Side-chain replacements in a nanobody against a DUF5067 domain

The site on this DUF5067 domain-containing protein from Bifidobacterium psychraerophilum mixes methionines and aromatic rings with aspartates, hydroxyls and backbone groups. A binder must cover the nonpolar parts while accommodating the polar ones beside them. All structures and changes in binding described here are computed, and none is confirmed by experiment.

Target sequence: MSAGHVKVVSMQKTANDYEGKATVMVTYEWTNTGSDTMFMSAFDFKAFQNGTSLGTAIYTDNPQGYDGEAQMKTIKKGVKQTVQAAYVLSDQTSPVSVEVSDFIGGSNKIAKEFTL

Starting nanobody: QVQLVETGGGLVQAGGSLRLSCAASGRFFKVLVMAWFRQAPGTEREFVALIDMLGNIQYADSVKGRFVISRDNDKNMAYLQMNSLKSEDTAIYYCGAKVLYRGGSSGLYKFDRYWGQGTQVTVSS

In silico complex, binder last:
């Protein structure tokens, strides 16, 4: 990927969103290999259930272990960072497919599937 | 919802300049990234430039030193100043954005990728 190397580390169920809907937290690890940037700008990161994209979770209070601001911090070339993103589940039984691709294009995409 | 509208395209002689603008409109969203992509006939859409809300900028190698991206966060505008234009720059130019929906104290935000309709830039030799 042009902005860096990224790995999908884990997924876990966590707190309900501000509307009481079930959510999952996904942990990513990445190393910036290019110009100063942040995870949220460098990558498109999405989750799916049954082929339909999941919305980003919004919480009243951060779940334990979740740093919502990490993905919006500028890091320099060579720096490794752990970030989390959270998604609202469409159901609580189907597998969750997590995908990451470069925001700036190319064919590079990584994906990982998790069971609930 | 965010809507993106590009303006400023047109016909220009090689060596000339054009300035493209992209306006993002909507409510309860912050534009995280404003970006320009282009597509010439028979090719895939390619990245041109981006600027994020913290001022980080990236350019495609093919435009470095000739194009300048900027943004006005208060107006949700992005601009692409295109100088020293070449025939190879002929394409439809698309504005793209990642939009950040601001939530409460959680710091978690909804975002999605949005595209404008495109504006034609034609560089004659």
């Amino acid at each position: 990927m042009s902005a860096g190397h990224v790995k999908v580390v884990s997924m876990q169920k966590t707190a309900n969103d501000y509307e009481g809907k079930a959510t999952v937290m996904v942990t990513y690890e990445w190393t910036n290999t290019g110009s100063d940037t942040m995870f949220m700008s460098a990558f498109d990161f999405k989750a799916f259930q049954n082929g339909t994209s999941l919305g980003t979770a919004i919480y009243t209070d951060n779940p334990q272990g979740y740093d919502g601001e990490a993905q919006m911090k500028t890091i320099k070339k060579g720096v490794k960072q752990t970030v989390q993103a959270a998604y609202v589940l469409s159901d609580q039984t189907s597998p969750v497919s997590v995908e990451v691709s470069d925001f700036i294009g190319g064919s590079n995409k990584i994906a990982k599937e998790f069971t609930l | 919802q965010v809507q993106l509208v590009e303006t400023g395209g047109g016909l220009v002689q090689a060596g000339g300049s054009l300035r493209l603008s992209c306006a993002a409109s909507g409510r309860f969203f912050k534009v995280l990234v404003m970006a320009w992509f282009r597509q010439a006939p028979g090719t895939e859409r390619e990245f041109v430039a981006l600027i994020d809300m913290l001022g980080n900028i990236q350019y495609a190698d093919s435009v470095k030193g000739r194009f300048v991206i900027s943004r006005d966060n208060d107006k949700n505008m992005a601009y692409l100043q295109m100088n020293s234009l070449k025939s190879e720059d002929t394409a439809i130019y698309y504005c793209g954005a990642k939009v950040l929906y601001r939530g409460g104290s959680s710091g978690l935000y909804k975002f999605d990728r949005y595209w404008g309709q495109g504006t034609q830039v034609t560089v004659s030799s």

Numbering is sequential along each chain and follows no antibody scheme. Replaced residues belong to the binder, and their contact partners to the target. Each mutant is made from, and compared with, the best design so far.

Mutant 1. Leu32 to Pro changes a CDR1 residue that rests against target Met40. In silico, affinity improves greatly, and this becomes the best design so far. Proline keeps Met40 and adds Met72, although binder Arg113 loses a hydrogen bond to the Phe103 backbone. The compact nonpolar ring probably fits well between the methionines and may stiffen the loop.

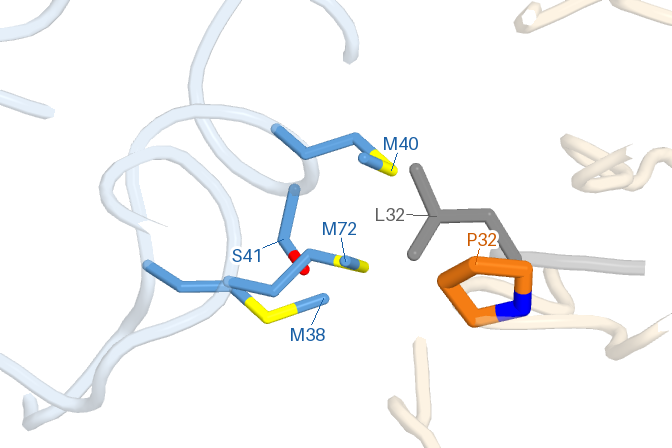
Leu32 to Pro beside target Met38, Met40, Ser41 and Met72, with the old side chain gray, the new one orange and target residues blue. Dashes in these pictures mark polar contacts in a single prediction; the discussion ignores those that don't recur across predictions.

Mutant 2. Lys30 to Leu alters a CDR1 position with no lasting target contact. The computed outcome is negative for binding, and lysine stays. Leucine finds no partner either, so the contacts do not explain the loss.

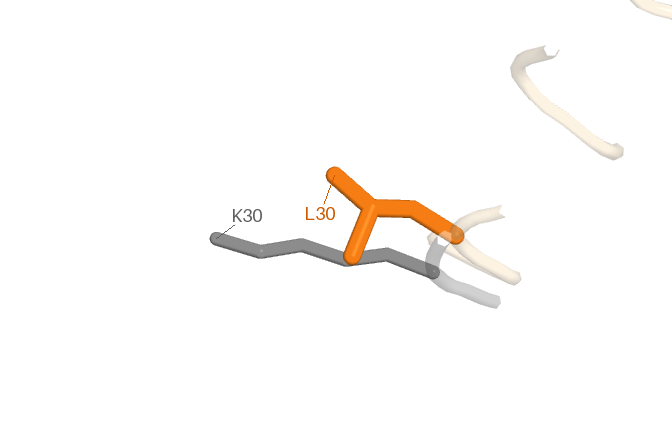
Lys30 to Leu, with no target residue near enough to draw.

Mutant 3. Lys98 to Glu replaces a CDR3 side chain that forms a salt bridge with target Asp44, hydrogen-bonds to the Met40 and Phe43 backbones, and lies against Met40 and Phe103. Predicted binding falls sharply, and lysine is retained. The mutant cannot be placed reliably on the target. A carboxylate would presumably repel Asp44 and cannot donate hydrogen bonds to backbone carbonyls.

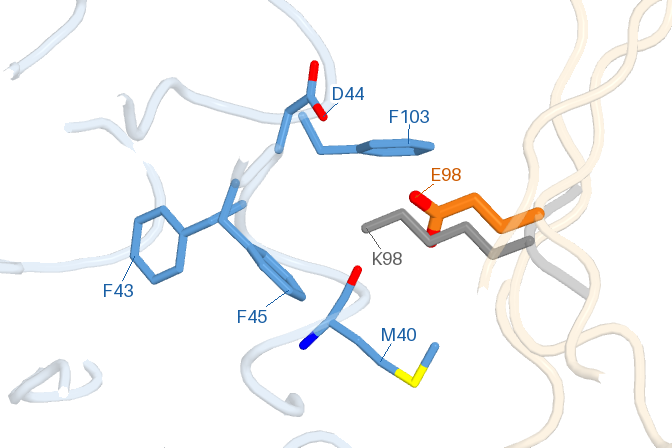
Lys98 to Glu with target Met40, Phe43, Asp44, Phe45 and Phe103.

Mutant 4. Asp52 to Ser shortens a CDR2 residue that touches target Met38 and hydrogen-bonds to Ser41. The replacement is predicted to hinder binding severely and is dropped. No dependable complex emerges. Serine may be too short, or too weak an acceptor, to preserve the Ser41 bond.

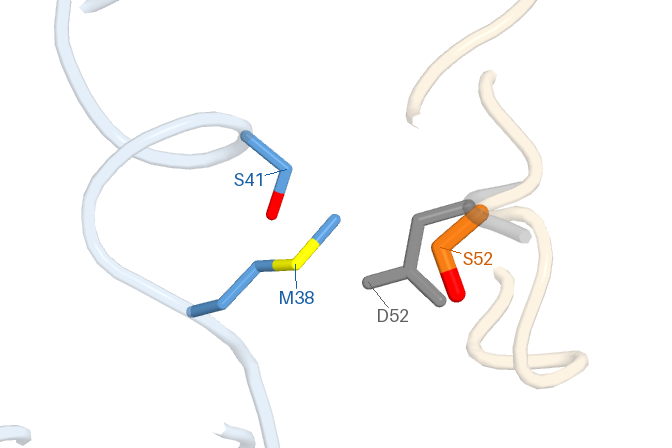
Asp52 to Ser near target Met38 and Ser41.

Mutant 5. Asn56 to Asp changes a CDR2 amide that contacts target Asp36 and Thr37 and hydrogen-bonds to Thr74. The modelled interface weakens, so asparagine remains. Aspartate keeps the Thr74 bond but loses the other two residues, and binder Leu54 parts from Met38 and Lys73. A negative charge is probably unwelcome beside Asp36.

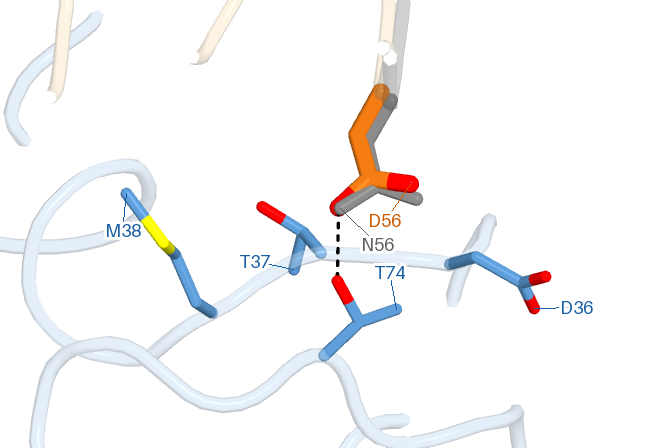
Asn56 to Asp among target Asp36, Thr37, Met38 and Thr74.

Mutant 6. Val33 to Thr puts a hydroxyl on a CDR1 residue touching target Met40, Ser41 and Phe103. It is computed to be neutral for binding and is not adopted. Threonine keeps a similar shape and hydrogen-bonds to Ser41 but gives up Met40, so the polar gain may offset the nonpolar loss.

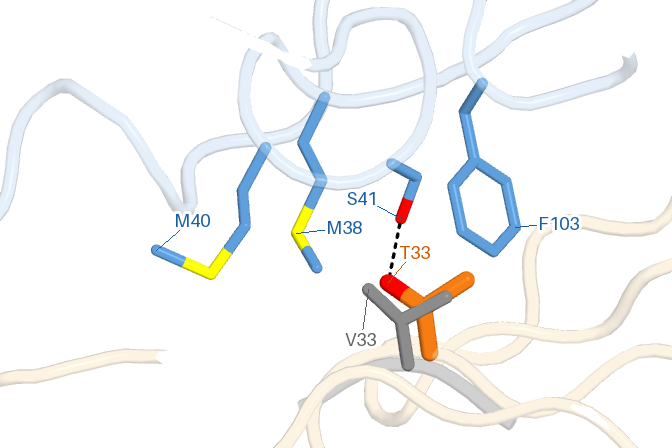
Val33 to Thr with target Met38, Met40, Ser41 and Phe103.

Mutant 7. Leu54 to Asn replaces a CDR2 side chain lying against target Met38, Lys73 and Thr74. Predicted affinity improves, making this the best design so far. Asparagine trades that packing for hydrogen bonds to Thr74 and the Met72 backbone. The amide likely satisfies polar groups that leucine can only cover.

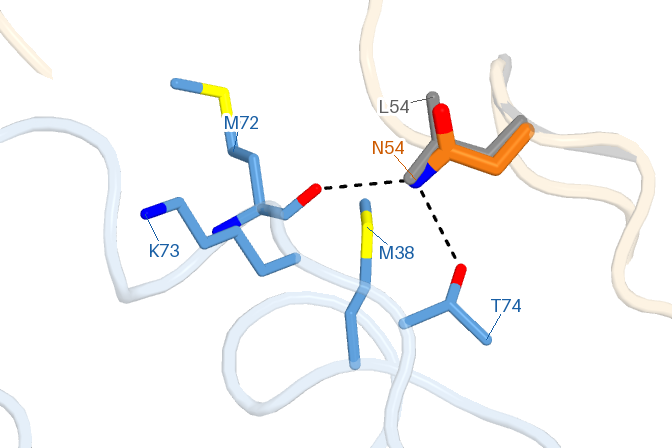
Leu54 to Asn beside target Met38, Met72, Lys73 and Thr74.

Mutant 8. Asn56 to Gln lengthens the amide that meets target Asp36 and Thr37 and bonds to Thr74. The computed effect on binding is negative, and the mutant is set aside. Glutamine touches Asp36 and Thr74 without the hydrogen bond, and binder Pro32 loses Met72. The extra methylene probably carries the amide out of position.

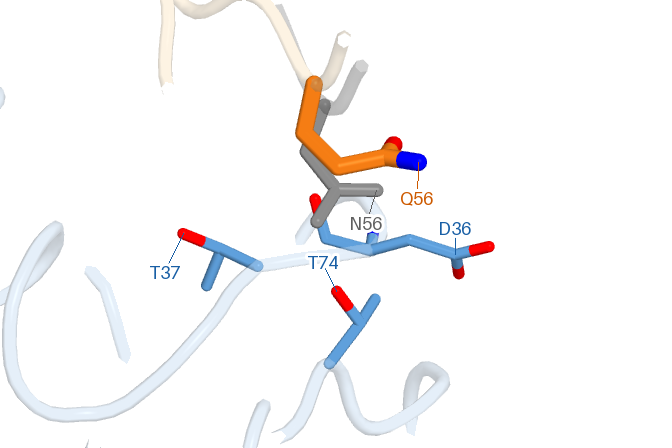
Asn56 to Gln near target Asp36, Thr37 and Thr74.

Mutant 9. Pro32 to Asp introduces a charge where the ring contacts target Met40 and Met72. With this replacement, expected binding goes down, and proline is kept. Aspartate reaches only Met40, which binder Val33 no longer touches. A carboxylate seems poorly suited to the methionines, and any rigidity from proline is lost.

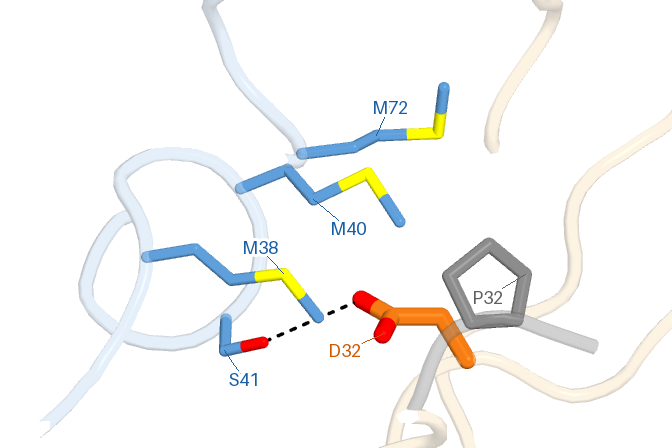
Pro32 to Asp with target Met38, Met40, Ser41 and Met72.

Mutant 10. Leu108 to Thr changes a CDR3 residue resting on target Ile58. For this binder it is predicted to be binding-neutral, and leucine stays. Threonine touches Ile58 and Tyr59 and hydrogen-bonds to Asn62 and the Tyr59 backbone. These bonds may merely replace ones otherwise made with water.

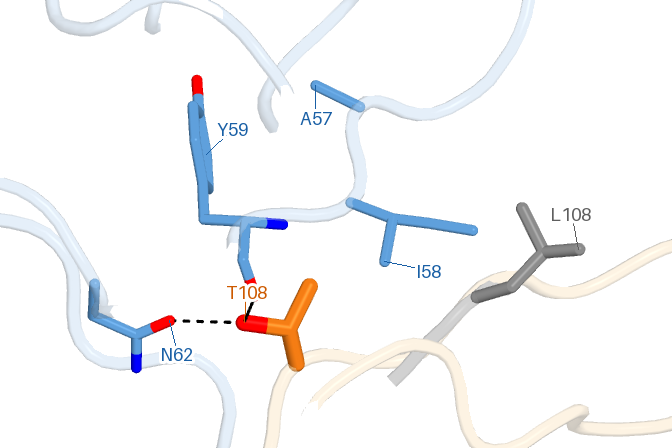
Leu108 to Thr near target Ala57, Ile58, Tyr59 and Asn62, with the old binder superimposed on the new pose.

Mutant 11. Asn56 to Arg places a long cation at the position contacting target Asp36, Thr37 and Thr74. The model predicts a weaker interface, and asparagine is retained. Arginine forms a salt bridge with Asp36 but loses Thr37 and the Thr74 hydrogen bond. Taken with aspartate and glutamine, this suggests that the position needs both asparagine's length and its neutrality.

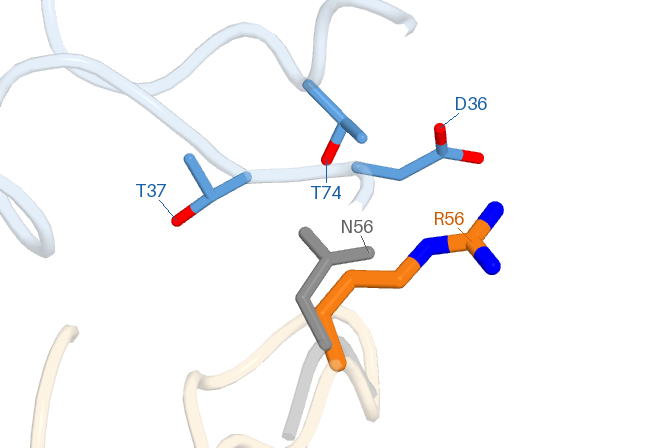
Asn56 to Arg beside target Asp36, Thr37 and Thr74.

Mutant 12. Arg113 to Val replaces a CDR3 residue that pairs with target Asp44 in the starting design but has no persistent contact in the best design so far. The predicted effect is neutral, and arginine stays. Valine only grazes Asp44 while contacts elsewhere shift, suggesting that arginine contributes little here.

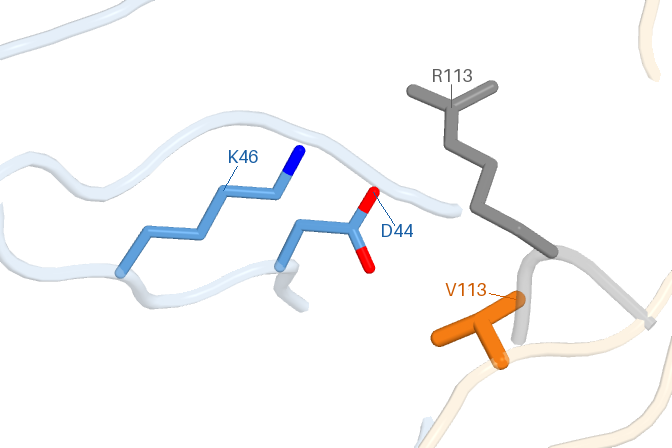
Arg113 to Val near target Asp44 and Lys46.

Mutant 13. Gly104 to His adds a ring at a CDR3 position that brushes target Tyr59 and Thr60. In silico, affinity is on par with the best design so far, which stands. Histidine meets the same residues just as lightly, so the position appears to offer room but little to grip.

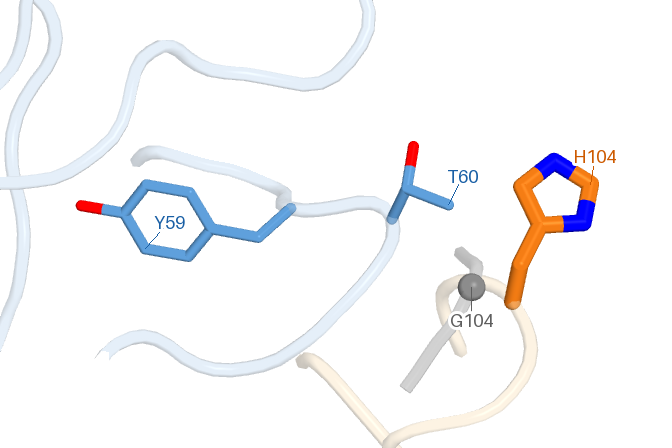
Gly104 to His beside target Tyr59 and Thr60.

Mutant 14. Pro32 to Phe enlarges the residue between target Met40 and Met72. The computed outcome is strongly negative for binding, and proline remains. Phenylalanine also reaches Met38 and Ser41, but binder Val33, Asp52 and Met53 lose Met40, Met38 and Met72, respectively. Its bulk probably displaces these neighbours, consistent with proline also outperforming the larger leucine.

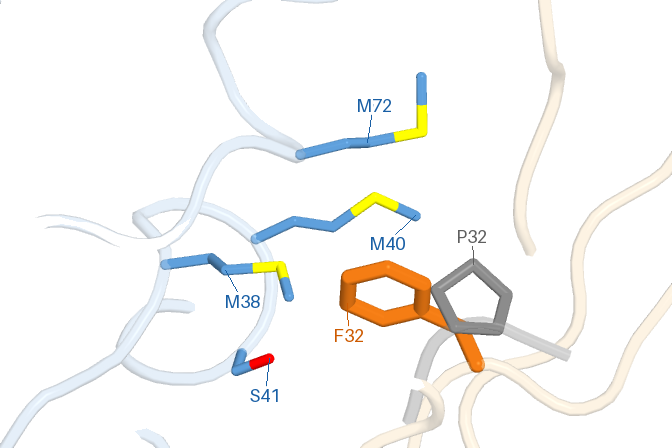
Pro32 to Phe among target Met38, Met40, Ser41 and Met72.

Mutant 15. Asp112 to Ile removes a CDR3 charge that has no regular target partner. Predicted binding stays put, and the replacement is not carried forward. Isoleucine also fails to engage the target, which likely explains the indifference.

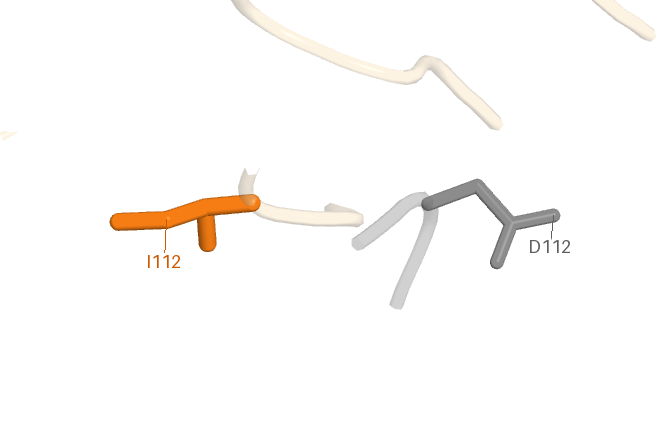
Asp112 to Ile, with the old binder superimposed on the new pose and no target residue within drawing range.

Mutant 16. Lys110 to Tyr changes a CDR3 residue that makes no sustained target contact. It is predicted to help binding and gives a new best design so far. Tyrosine lies against Met40, and its backbone hydrogen-bonds to Thr56. The aromatic ring plausibly covers methionine surface that the flexible lysine leaves unused.

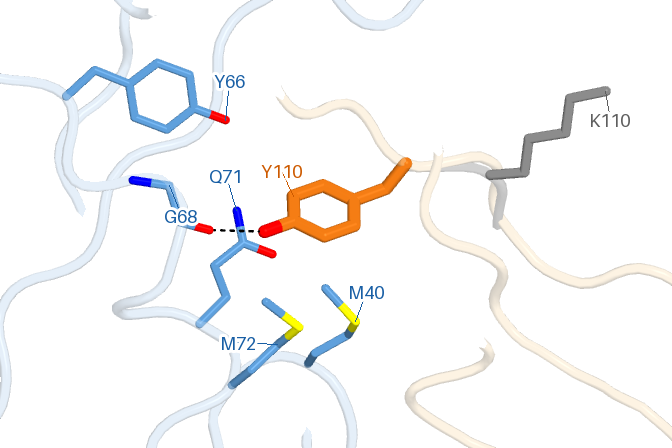
Lys110 to Tyr with target Met40, Tyr66, Gly68, Gln71 and Met72.

Mutant 17. Gly103 to Asp adds a charge at a CDR3 position skimming target Ile58, Tyr59 and Thr60. The modelled interface weakens, and glycine is kept. Aspartate makes only glancing contact with Tyr18 and Ile58, and binder Val33 loses target Phe103. The loop may need glycine's flexibility, though the contacts do not settle this.

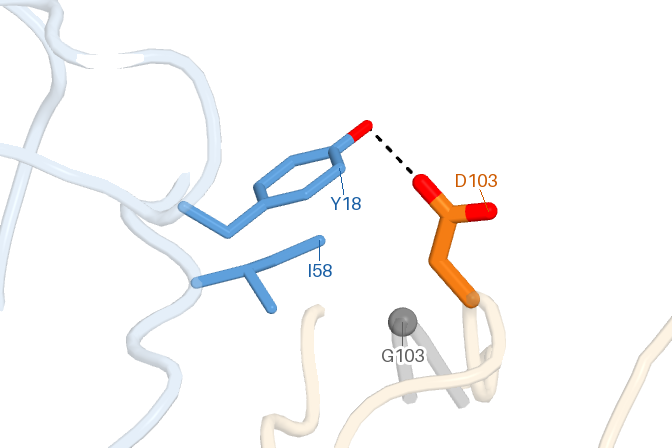
Gly103 to Asp near target Tyr18 and Ile58, with the old binder superimposed on the new pose.

The best design overall is mutant 16, which combines Leu32 to Pro, Leu54 to Asn and Lys110 to Tyr. It is predicted to bind far better than the starting nanobody, with a confidently modelled interface.

Final nanobody: QVQLVETGGGLVQAGGSLRLSCAASGRFFKVPVMAWFRQAPGTEREFVALIDMNGNIQYADSVKGRFVISRDNDKNMAYLQMNSLKSEDTAIYYCGAKVLYRGGSSGLYYFDRYWGQGTQVTVSS

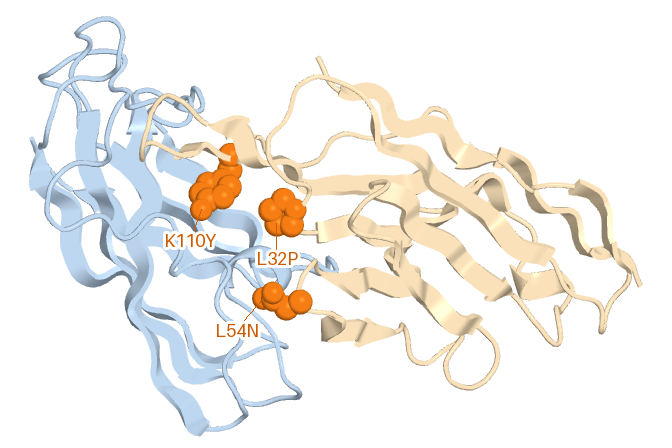
The final complex, with the target pale blue, the binder pale orange and side chains that differ from the start as orange spheres.

For this target, the predictions favor nonpolar cover of Met40 and Met72, with a compact proline at binder position 32 and a tyrosine at 110 against Met40. Target Phe103 and Ile104 are met by binder Val33, Ala35, Phe37, Phe47 and Leu50, of which only Val33 is tested. The polar anchors are binder Lys98, facing target Asp44 and nearby backbone, and binder Asp52, bonded to Ser41. Short neutral amides at binder 54 and 56 suit target Thr74 and its surroundings.

The predictions disfavor bulk or negative charge at binder 32, charge reversal at 98, serine at 52, longer or charged side chains at 56, leucine at 30 and aspartate at 103. The replacements tried at 33, 104, 108, 112 and 113 are tolerated without gain. Added contacts alone are a poor guide, and the predictions favor those that fit without disturbing the existing anchors.